Scientist: The target is a ferredoxin from Actinomycetes, with this sequence: MKVHVDFDRCASSGTCVQLVPDVFELGDDGYLYLRDEEPDEDLRDDLDEAAEACPTDAISILEA

The starting design is an antibody Fv: VH: EVQLVESGGGLVQPGGSLRLSCAASGFTFSDYAIHWVRQAPGKGLEWVASIRDSLGLTYYADSVKGRFTISADTSKNTAYLQMNSLRAEDTAVYYCARRIEDTPGGDGFAYWGQGTLVTVSS VL: DIQMTQSPSSLSASVGDRVTITCRASQSIYGYLAWYQQKPGKAPKLLIYSSDNLASGVPSRFSGSRSGTDFTLTISSLQPEDFATYYCQQSGSSVRTFGQGTKVEIK

The predicted pose of the binder on its target:
Amino acid sequence: MKVHVDFDRCASSGTCVQLVPDVFELGDDGYLYLRDEEPDEDLRDDLDEAAEACPTDAISILEA
Amino acid sequence: EVQLVESGGGLVQPGGSLRLSCAASGFTFSDYAIHWVRQAPGKGLEWVASIRDSLGLTYYADSVKGRFTISADTSKNTAYLQMNSLRAEDTAVYYCARRIEDTPGGDGFAYWGQGTLVTVSS
Amino acid sequence: DIQMTQSPSSLSASVGDRVTITCRASQSIYGYLAWYQQKPGKAPKLLIYSSDNLASGVPSRFSGSRSGTDFTLTISSLQPEDFATYYCQQSGSSVRTFGQGTKVEIK
């Protein structure tokens, strides 16, 4: 699977980092960074939860 | 036709303030972030700030954080850059820009204004 | 912030030459990289978005590619109108950054 972030919609919430720390990171500057754009399928349920929890709909999960 | 027009540039002393405007037309203003990019004379491009007003999101380059404030008035299709505590190194042509239609990751500024010159000099 | 290291800072080339310009990101930005052309006194013009997509109206002699954090703009056969300064720009975070630019000059 492939993870996309629309950085014009991204609120830099810590929620996705807490849910999927292997894929998302909050930098020292307070901004969200994507650690892994093609994560293992083992993470699909957690990534679906992070995308649903995103208040600005910035996270999209696509089939590779 | 997408169009962006900057205004408000001029000569200002160090420590002074200036407000730039970016008047937008030809698209639904609330659907896009507006970005400010500057270029000092003879130098490269530097991203400055962005606003996605419909989502309440603003971002700033470290070089301007705490001194510049970006805002928007959606009823006027206009973004603003309030520049305070200006320094000589803020001297530049200031462009506003909008990204290409519907790309993942929000990249690629397809639409630019012609720029407005800000000169900070004593 | 993500730093973009662009090289070379300038190059001289002849019409018909193949030209290659590179940008390296200080961390992963995935494919979220754009290339711009700028001529003196003009606003930048988008050439490539999302690392390898050609913007509308841009000649097919321009192409982009990615390998990890290394990105390449290629002009397959340089034309007289291609003498300009080129910039890369990352969108892999909410804060964007540009490379320093590459000036392409006539030999």
């Amino acid at each position: 699977m492939k993870v996309h972030v629309d950085f014009d919609r991204c609120a830099s919430s810590g929620t996705c980092v807490q849910l999927v720390p292997d894929v998302f990171e909050l930098g020292d500057d307070g901004y969200l960074y994507l650690r892994d754009e093609e994560p293992d399928e083992d993470l699909r349920d957690d990534l679906d939860e992070a995308a649903e929890a995103c208040p600005t709909d910035a996270i999209s999960i696509l089939e590779a | 036709e997408v169009q962006l027009v900057e205004s408000g540039g001029g000569l200002v002393q160090p420590g002074g303030s200036l407000r730039l405007s970016c008047a937008a037309s030809g698209f639904t203003f609330s659907d896009y972030a507006i970005h400010w990019v500057r270029q000092a004379p003879g130098k490269g491009l530097e991203w400055v700030a962005s606003i996605r007003d419909s989502l309440g999101l603003t971002y700033y380059a470290d070089s301007v954080k705490g001194r510049f404030t970006i805002s928007a008035d959606t009823s006027k299709n206009t973004a603003y850059l309030q520049m305070n505590s200006l320094r000589a190194e803020d001297t530049a042509v200031y462009y506003c820009a909008r990204r290409i239609e519907d790309t993942p990751g929000g990249d690629g500024f397809a639409y630019w204004g012609q720029g407005t010159l800000v000169t900070v000099s004593s | 912030d993500i730093q973009m290291t662009q090289s070379p800072s300038s190059l001289s080339a002849s019409v018909g030459d193949r030209v290659t310009i590179t940008c390296r990101a200080s961390q992963s930005i995935y494919g979220y990289l754009a290339w711009y052309q700028q001529k003196p006194g003009k606003a930048p013009k988008l050439l490539i978005y999302s690392s390898d997509n050609l913007a509308s109206g841009v000649p097919s002699r321009f192409s982009g590619s990615r390998s990890g954090t290394d990105f390449t703009l290629t002009i397959s056969s340089l034309q007289p109108e291609d003498f300009a300064t080129y910039y890369c720009q990352q969108s892999g975070s909410s804060v964007r950054t540009f490379g320093q630019g590459t000036k392409v000059e006539i030999k």

How does it sit on the target?

Colleague: It has no reliable predicted placement, so its contacts are unknown. Every structure and effect on binding here is computed rather than measured. Residues are numbered sequentially along each chain.

Scientist: What happens with heavy-chain Gly105Val and light-chain Ser93Asp, one in each chain's third binding loop?

Colleague: Predicted binding is about the same. With the added bulk and negative charge, the placement is still uncertain. The starting design remains the parent sequence, the best so far, on which the next mutant is built.

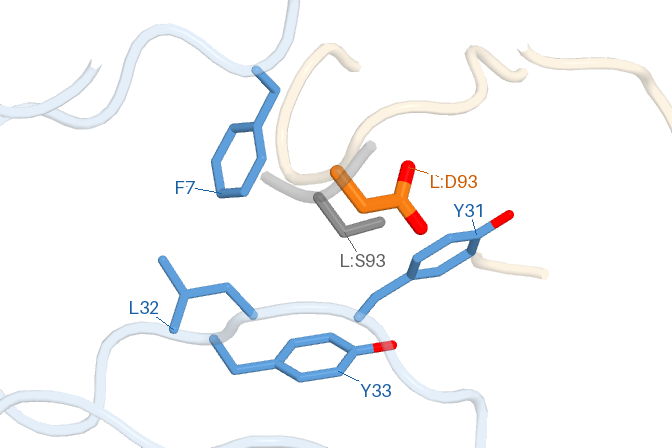
Light-chain Ser93Asp, with the old side chain in gray, the new one in orange, and target Phe7, Tyr31, Leu32 and Tyr33 in blue. Throughout, dashed lines are the polar contacts of just the one model drawn; the discussion ignores those that don't recur across predictions.

Scientist: And light-chain Ser93Gly with Arg96Ala, both in CDR-L3?

Colleague: That pair is computed to be unfavorable. It removes a hydroxyl and a positive charge, but there are no dependable contacts to explain the result.

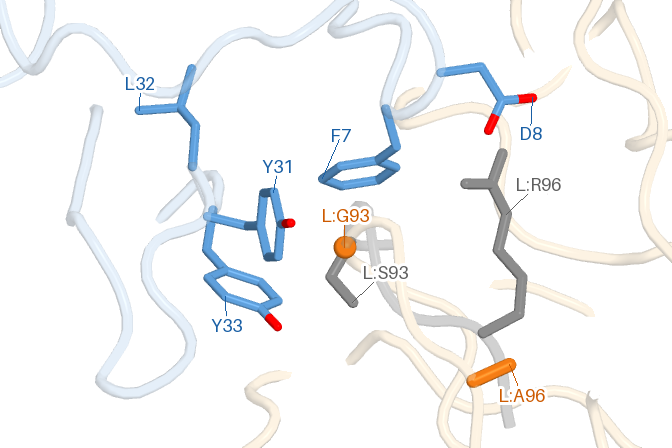
Light-chain Ser93Gly and Arg96Ala, with target Phe7, Asp8 and Tyr33.

Scientist: What about heavy-chain Leu55Tyr in CDR-H2 with light-chain Tyr32Phe in CDR-L1?

Colleague: Together they are computed to be neutral. One loop gains an aromatic ring and the other loses a hydroxyl, while the binding mode stays unresolved.

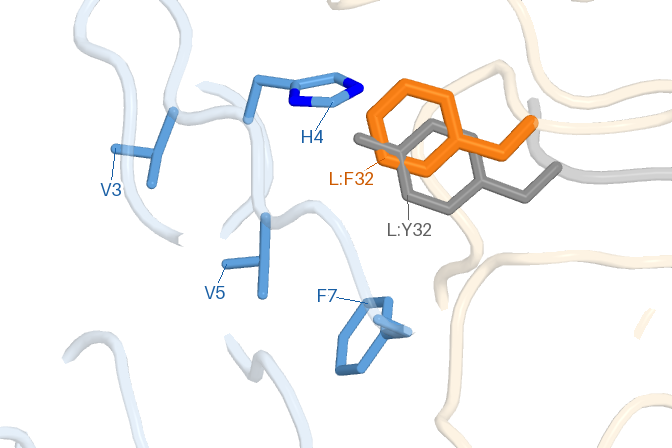
Light-chain Tyr32Phe, with target Val3, His4, Val5 and Phe7.

Scientist: How does light-chain Arg96Leu do alone?

Colleague: This mutant is predicted to bind more weakly. Its placement is also uncertain, but both mutants lacking the arginine fare worse, which suggests that its charge may matter.

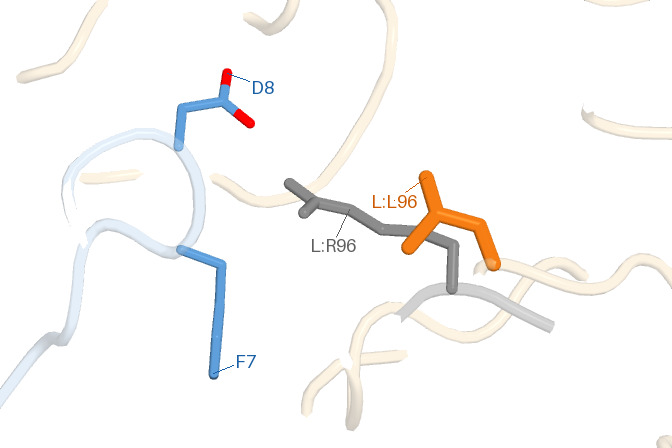
Light-chain Arg96Leu, with target Phe7 and Asp8.

Scientist: Suppose heavy-chain Leu57Trp, in CDR-H2, comes with light-chain Ser93Leu?

Colleague: Weaker binding is predicted. Both side chains grow, but with no trustworthy structure and two changes at once, neither can be singled out.

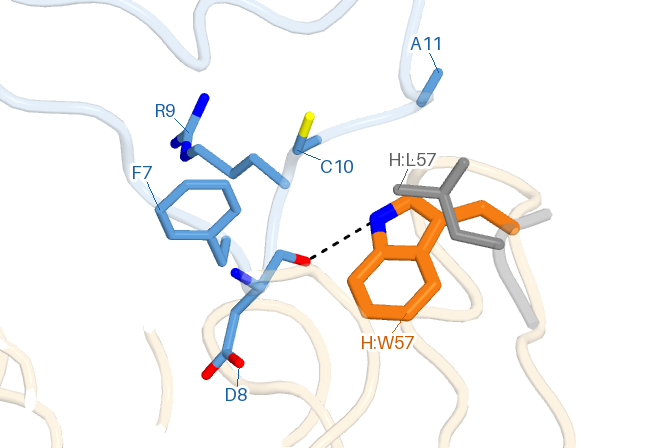
Heavy-chain Leu57Trp, with target Asp8, Arg9, Cys10 and Ala11.

Scientist: And heavy-chain Ala33Tyr in CDR-H1 with Gly106Phe in CDR-H3?

Colleague: The combination is computed to be unfavorable. Putting rings in place of two tiny residues might crowd the loops, though no reliable contacts confirm that.

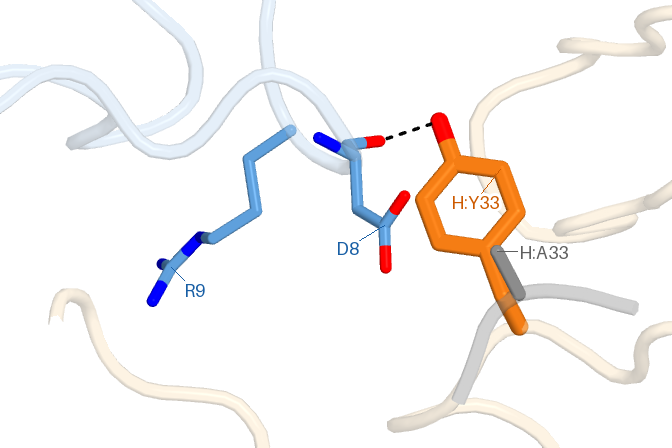
Heavy-chain Ala33Tyr, with target Asp8 and Arg9.

Scientist: What comes of heavy-chain Arg99Lys in CDR-H3 with light-chain Ser91Ala in CDR-L3?

Colleague: Predicted binding hardly moves, so the parent sequence stays. This mutant can be placed, however: the lysine forms salt bridges with target Asp6 and Asp8 and rests against the latter, while the alanine just grazes target Phe7.

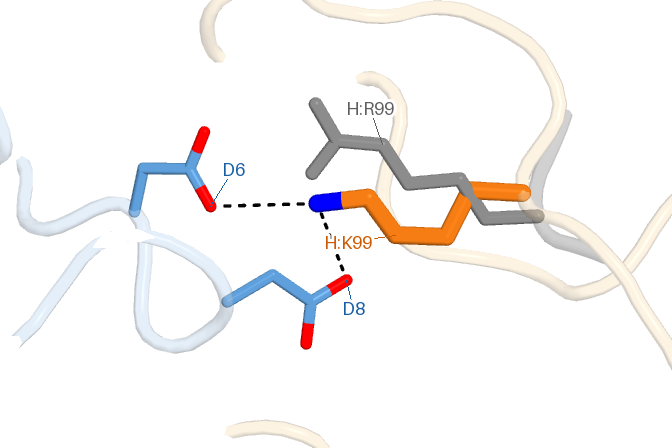
Heavy-chain Arg99Lys, with target Asp6 and Asp8.

Scientist: How about heavy-chain Leu57Ile, where the leucine's contacts are unknown?

Colleague: It is predicted to bind far more tightly and becomes the parent sequence. The isoleucine lies against target Arg9 and Ala11. It has the same size as leucine but branches nearer the backbone, which may steady the loop or fit this surface better. Those contacts alone hardly explain so large a gain.

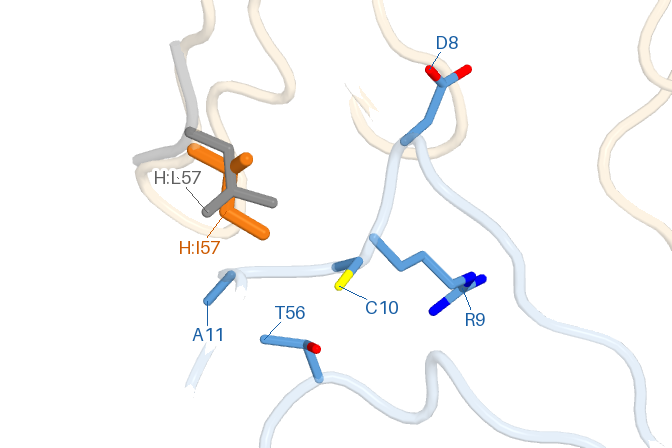
Heavy-chain Leu57Ile, with target Arg9, Cys10, Ala11 and Thr56.

Scientist: What does light-chain Ser94Met do in CDR-L3?

Colleague: The serine hydrogen-bonds to the backbone of target Phe7, and replacing it is computed to be unfavorable. Methionine nestles among target Phe7, Cys10, Tyr31 and Leu32, but the serine's bond is gone, as is one between heavy-chain Tyr59 and target Ser12. The added nonpolar contact apparently fails to repay those losses here.

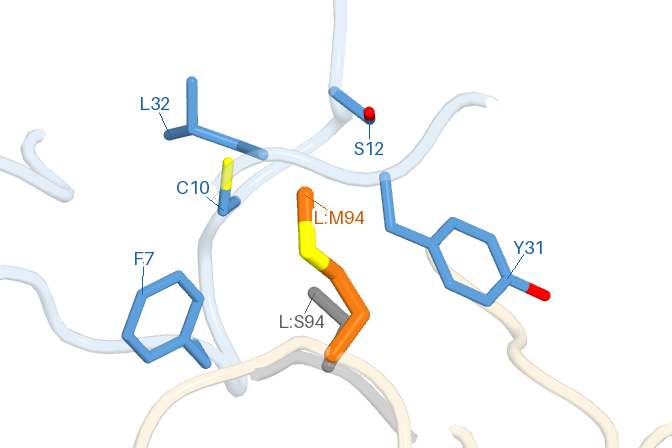
Light-chain Ser94Met, with target Phe7, Cys10, Ser12, Tyr31 and Leu32.

Scientist: And light-chain Gln27Tyr with Tyr30Met, both in CDR-L1?

Colleague: The glutamine leans on target Tyr33. The old tyrosine hydrogen-bonds to the backbone of target Leu34, Arg35 and Asp36, and touches Leu34 and Glu37. The mutant is predicted to bind more tightly, and both changes carry forward.

Light-chain Tyr27 keeps the contact with target Tyr33 and adds a hydrogen bond to Glu25. The methionine gives up the backbone bonds and lies along the target from Leu34 to Glu37. Either the new bond or the fit of a flexible side chain could account for the gain.

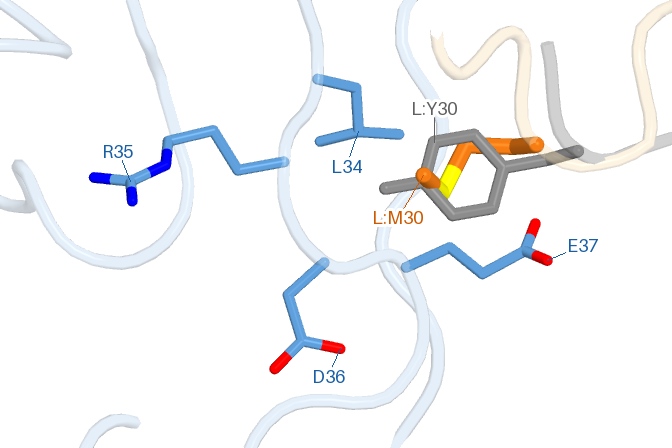
Light-chain Tyr30Met, with target Leu34, Arg35, Asp36 and Glu37.

Scientist: What about light-chain Gly31Ser in CDR-L1 with Ser93Asn in CDR-L3?

Colleague: In the parent sequence, the glycine only brushes target Glu37 and the serine rests on target Tyr33. This pair is computed to be favorable, and both changes are kept.

Light-chain Ser31 hydrogen-bonds to target Glu37 through both backbone and side chain, and the asparagine adds a hydrogen bond to target Tyr33 while still resting on it. A close approach of like charges, light-chain Asp1 and target Asp29, also disappears. Better polar pairing probably helps, though the credit cannot be divided.

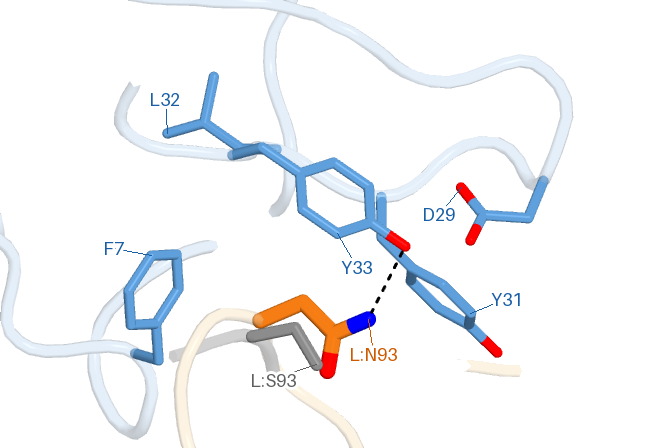
Light-chain Ser93Asn, with target Phe7, Asp29, Tyr31 and Tyr33.

Scientist: Suppose heavy-chain Arg99Lys and light-chain Ser94Met now come together?

Colleague: The arginine forms salt bridges with target Asp6 and Asp8, and the serine still bonds to the backbone of target Phe7. Predicted binding is essentially unchanged, and neither change is kept. Lysine preserves the bridges, methionine contacts target Phe7, Cys10, Ser12, Tyr31 and Leu32, and light-chain Tyr32 now meets target Leu34. That packing may offset the loss of the serine's bond and the one from heavy-chain Tyr59 to target Ser12.

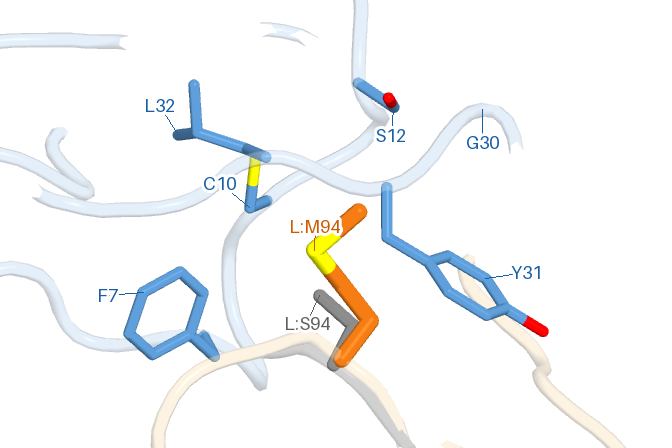
Light-chain Ser94Met in the double mutant, with target Phe7, Cys10, Ser12, Tyr31 and Leu32.

Scientist: And light-chain Ser94Met alone on this parent sequence, replacing the same partner of target Phe7?

Colleague: This time it is computed to be neutral, so serine stays. Methionine touches the same residues as in the double mutant, and the same hydrogen bonds vanish. Across both parent sequences, the trade seems to break even at best.

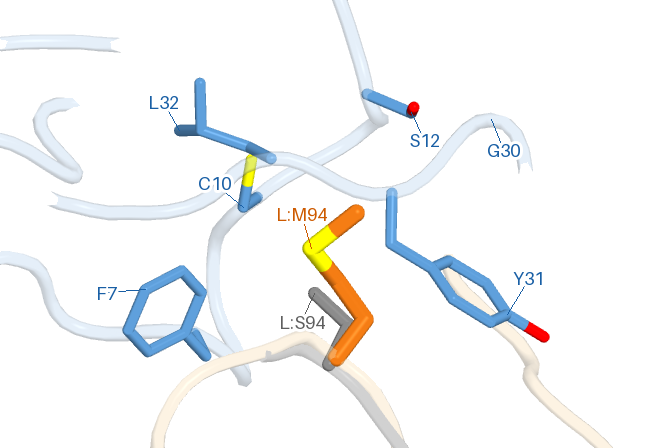
Light-chain Ser94Met alone, with target Phe7, Cys10, Ser12, Tyr31 and Leu32.

Scientist: What of heavy-chain Arg99Lys alone, where the arginine pairs with target Asp6 and Asp8?

Colleague: No real difference in binding is predicted, and arginine is retained. Lysine bridges to the same aspartates, suggesting that the positive charge matters more than the group carrying it.

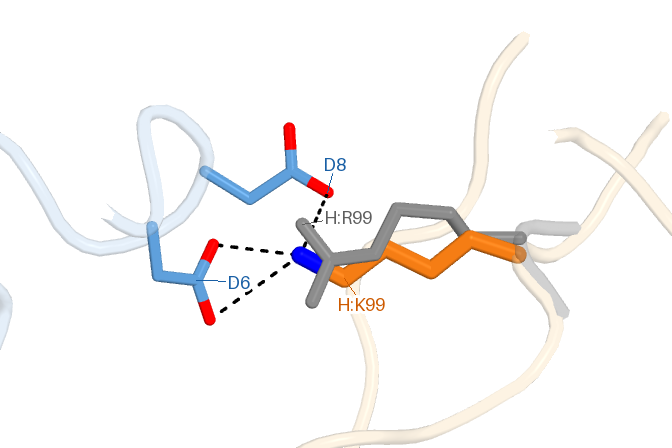
Heavy-chain Arg99Lys alone, with target Asp6 and Asp8.

Scientist: How does heavy-chain Leu55Phe fare?

Colleague: The leucine sits against target Arg9 and Thr56. The mutant is predicted to bind about as tightly as the parent sequence, which stands. Phenylalanine covers the same residues, and heavy-chain Arg52 gains contact with target Asp8. The larger ring seems to be tolerated without adding much.

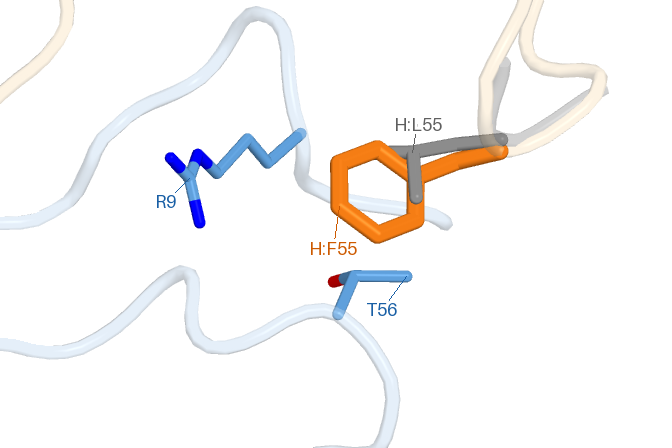
Heavy-chain Leu55Phe, with target Arg9 and Thr56.

Scientist: Which design is best overall?

Colleague: The one with heavy-chain Leu57Ile and light-chain Gln27Tyr, Tyr30Met, Gly31Ser and Ser93Asn. It is predicted to bind far more tightly than the starting design, with moderate confidence in the modelled interface. Its sequence is: VH: EVQLVESGGGLVQPGGSLRLSCAASGFTFSDYAIHWVRQAPGKGLEWVASIRDSLGITYYADSVKGRFTISADTSKNTAYLQMNSLRAEDTAVYYCARRIEDTPGGDGFAYWGQGTLVTVSS VL: DIQMTQSPSSLSASVGDRVTITCRASYSIMSYLAWYQQKPGKAPKLLIYSSDNLASGVPSRFSGSRSGTDFTLTISSLQPEDFATYYCQQSGNSVRTFGQGTKVEIK

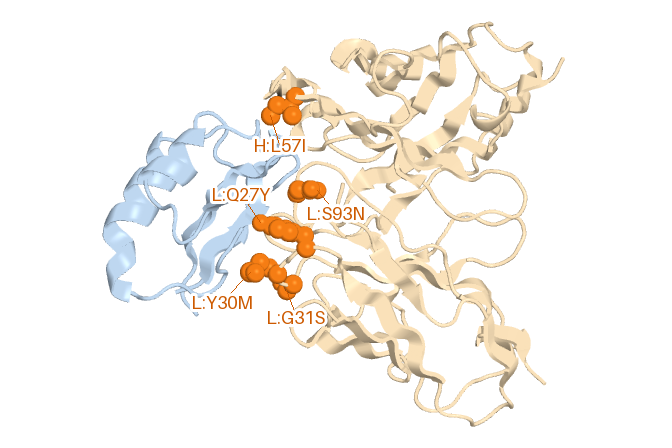
The final complex, with the target in pale blue, the binder in pale orange and the side chains that differ from the start as orange spheres.

Scientist: So what does this target want from a binder?

Colleague: The predictions favor positive charges facing its acidic residues. Arginine or lysine at heavy-chain 99 meets target Asp6 and Asp8, light-chain Arg96 meets target Asp8, and light-chain framework Arg66 meets target Glu37. Beside target Arg9 they favor nonpolar side chains: isoleucine at heavy-chain 57, the largest gain, and leucine or phenylalanine at 55.

They also favor hydrogen-bonding partners. Light-chain Tyr27, Ser31 and Asn93 bond to target Glu25, Glu37 and Tyr33 respectively, with light-chain Met30 packing nearby, although these changes are only assessed in pairs. Light-chain Tyr32 and Ser94 and heavy-chain Tyr59 bond to the target's backbone.

The predictions argue against removing the charge at light-chain 96 or trading the hydrogen bond at light-chain 94 for nonpolar bulk. More tentatively, since the evidence comes from double mutants, they discourage large rings at heavy-chain 33, 57 and 106.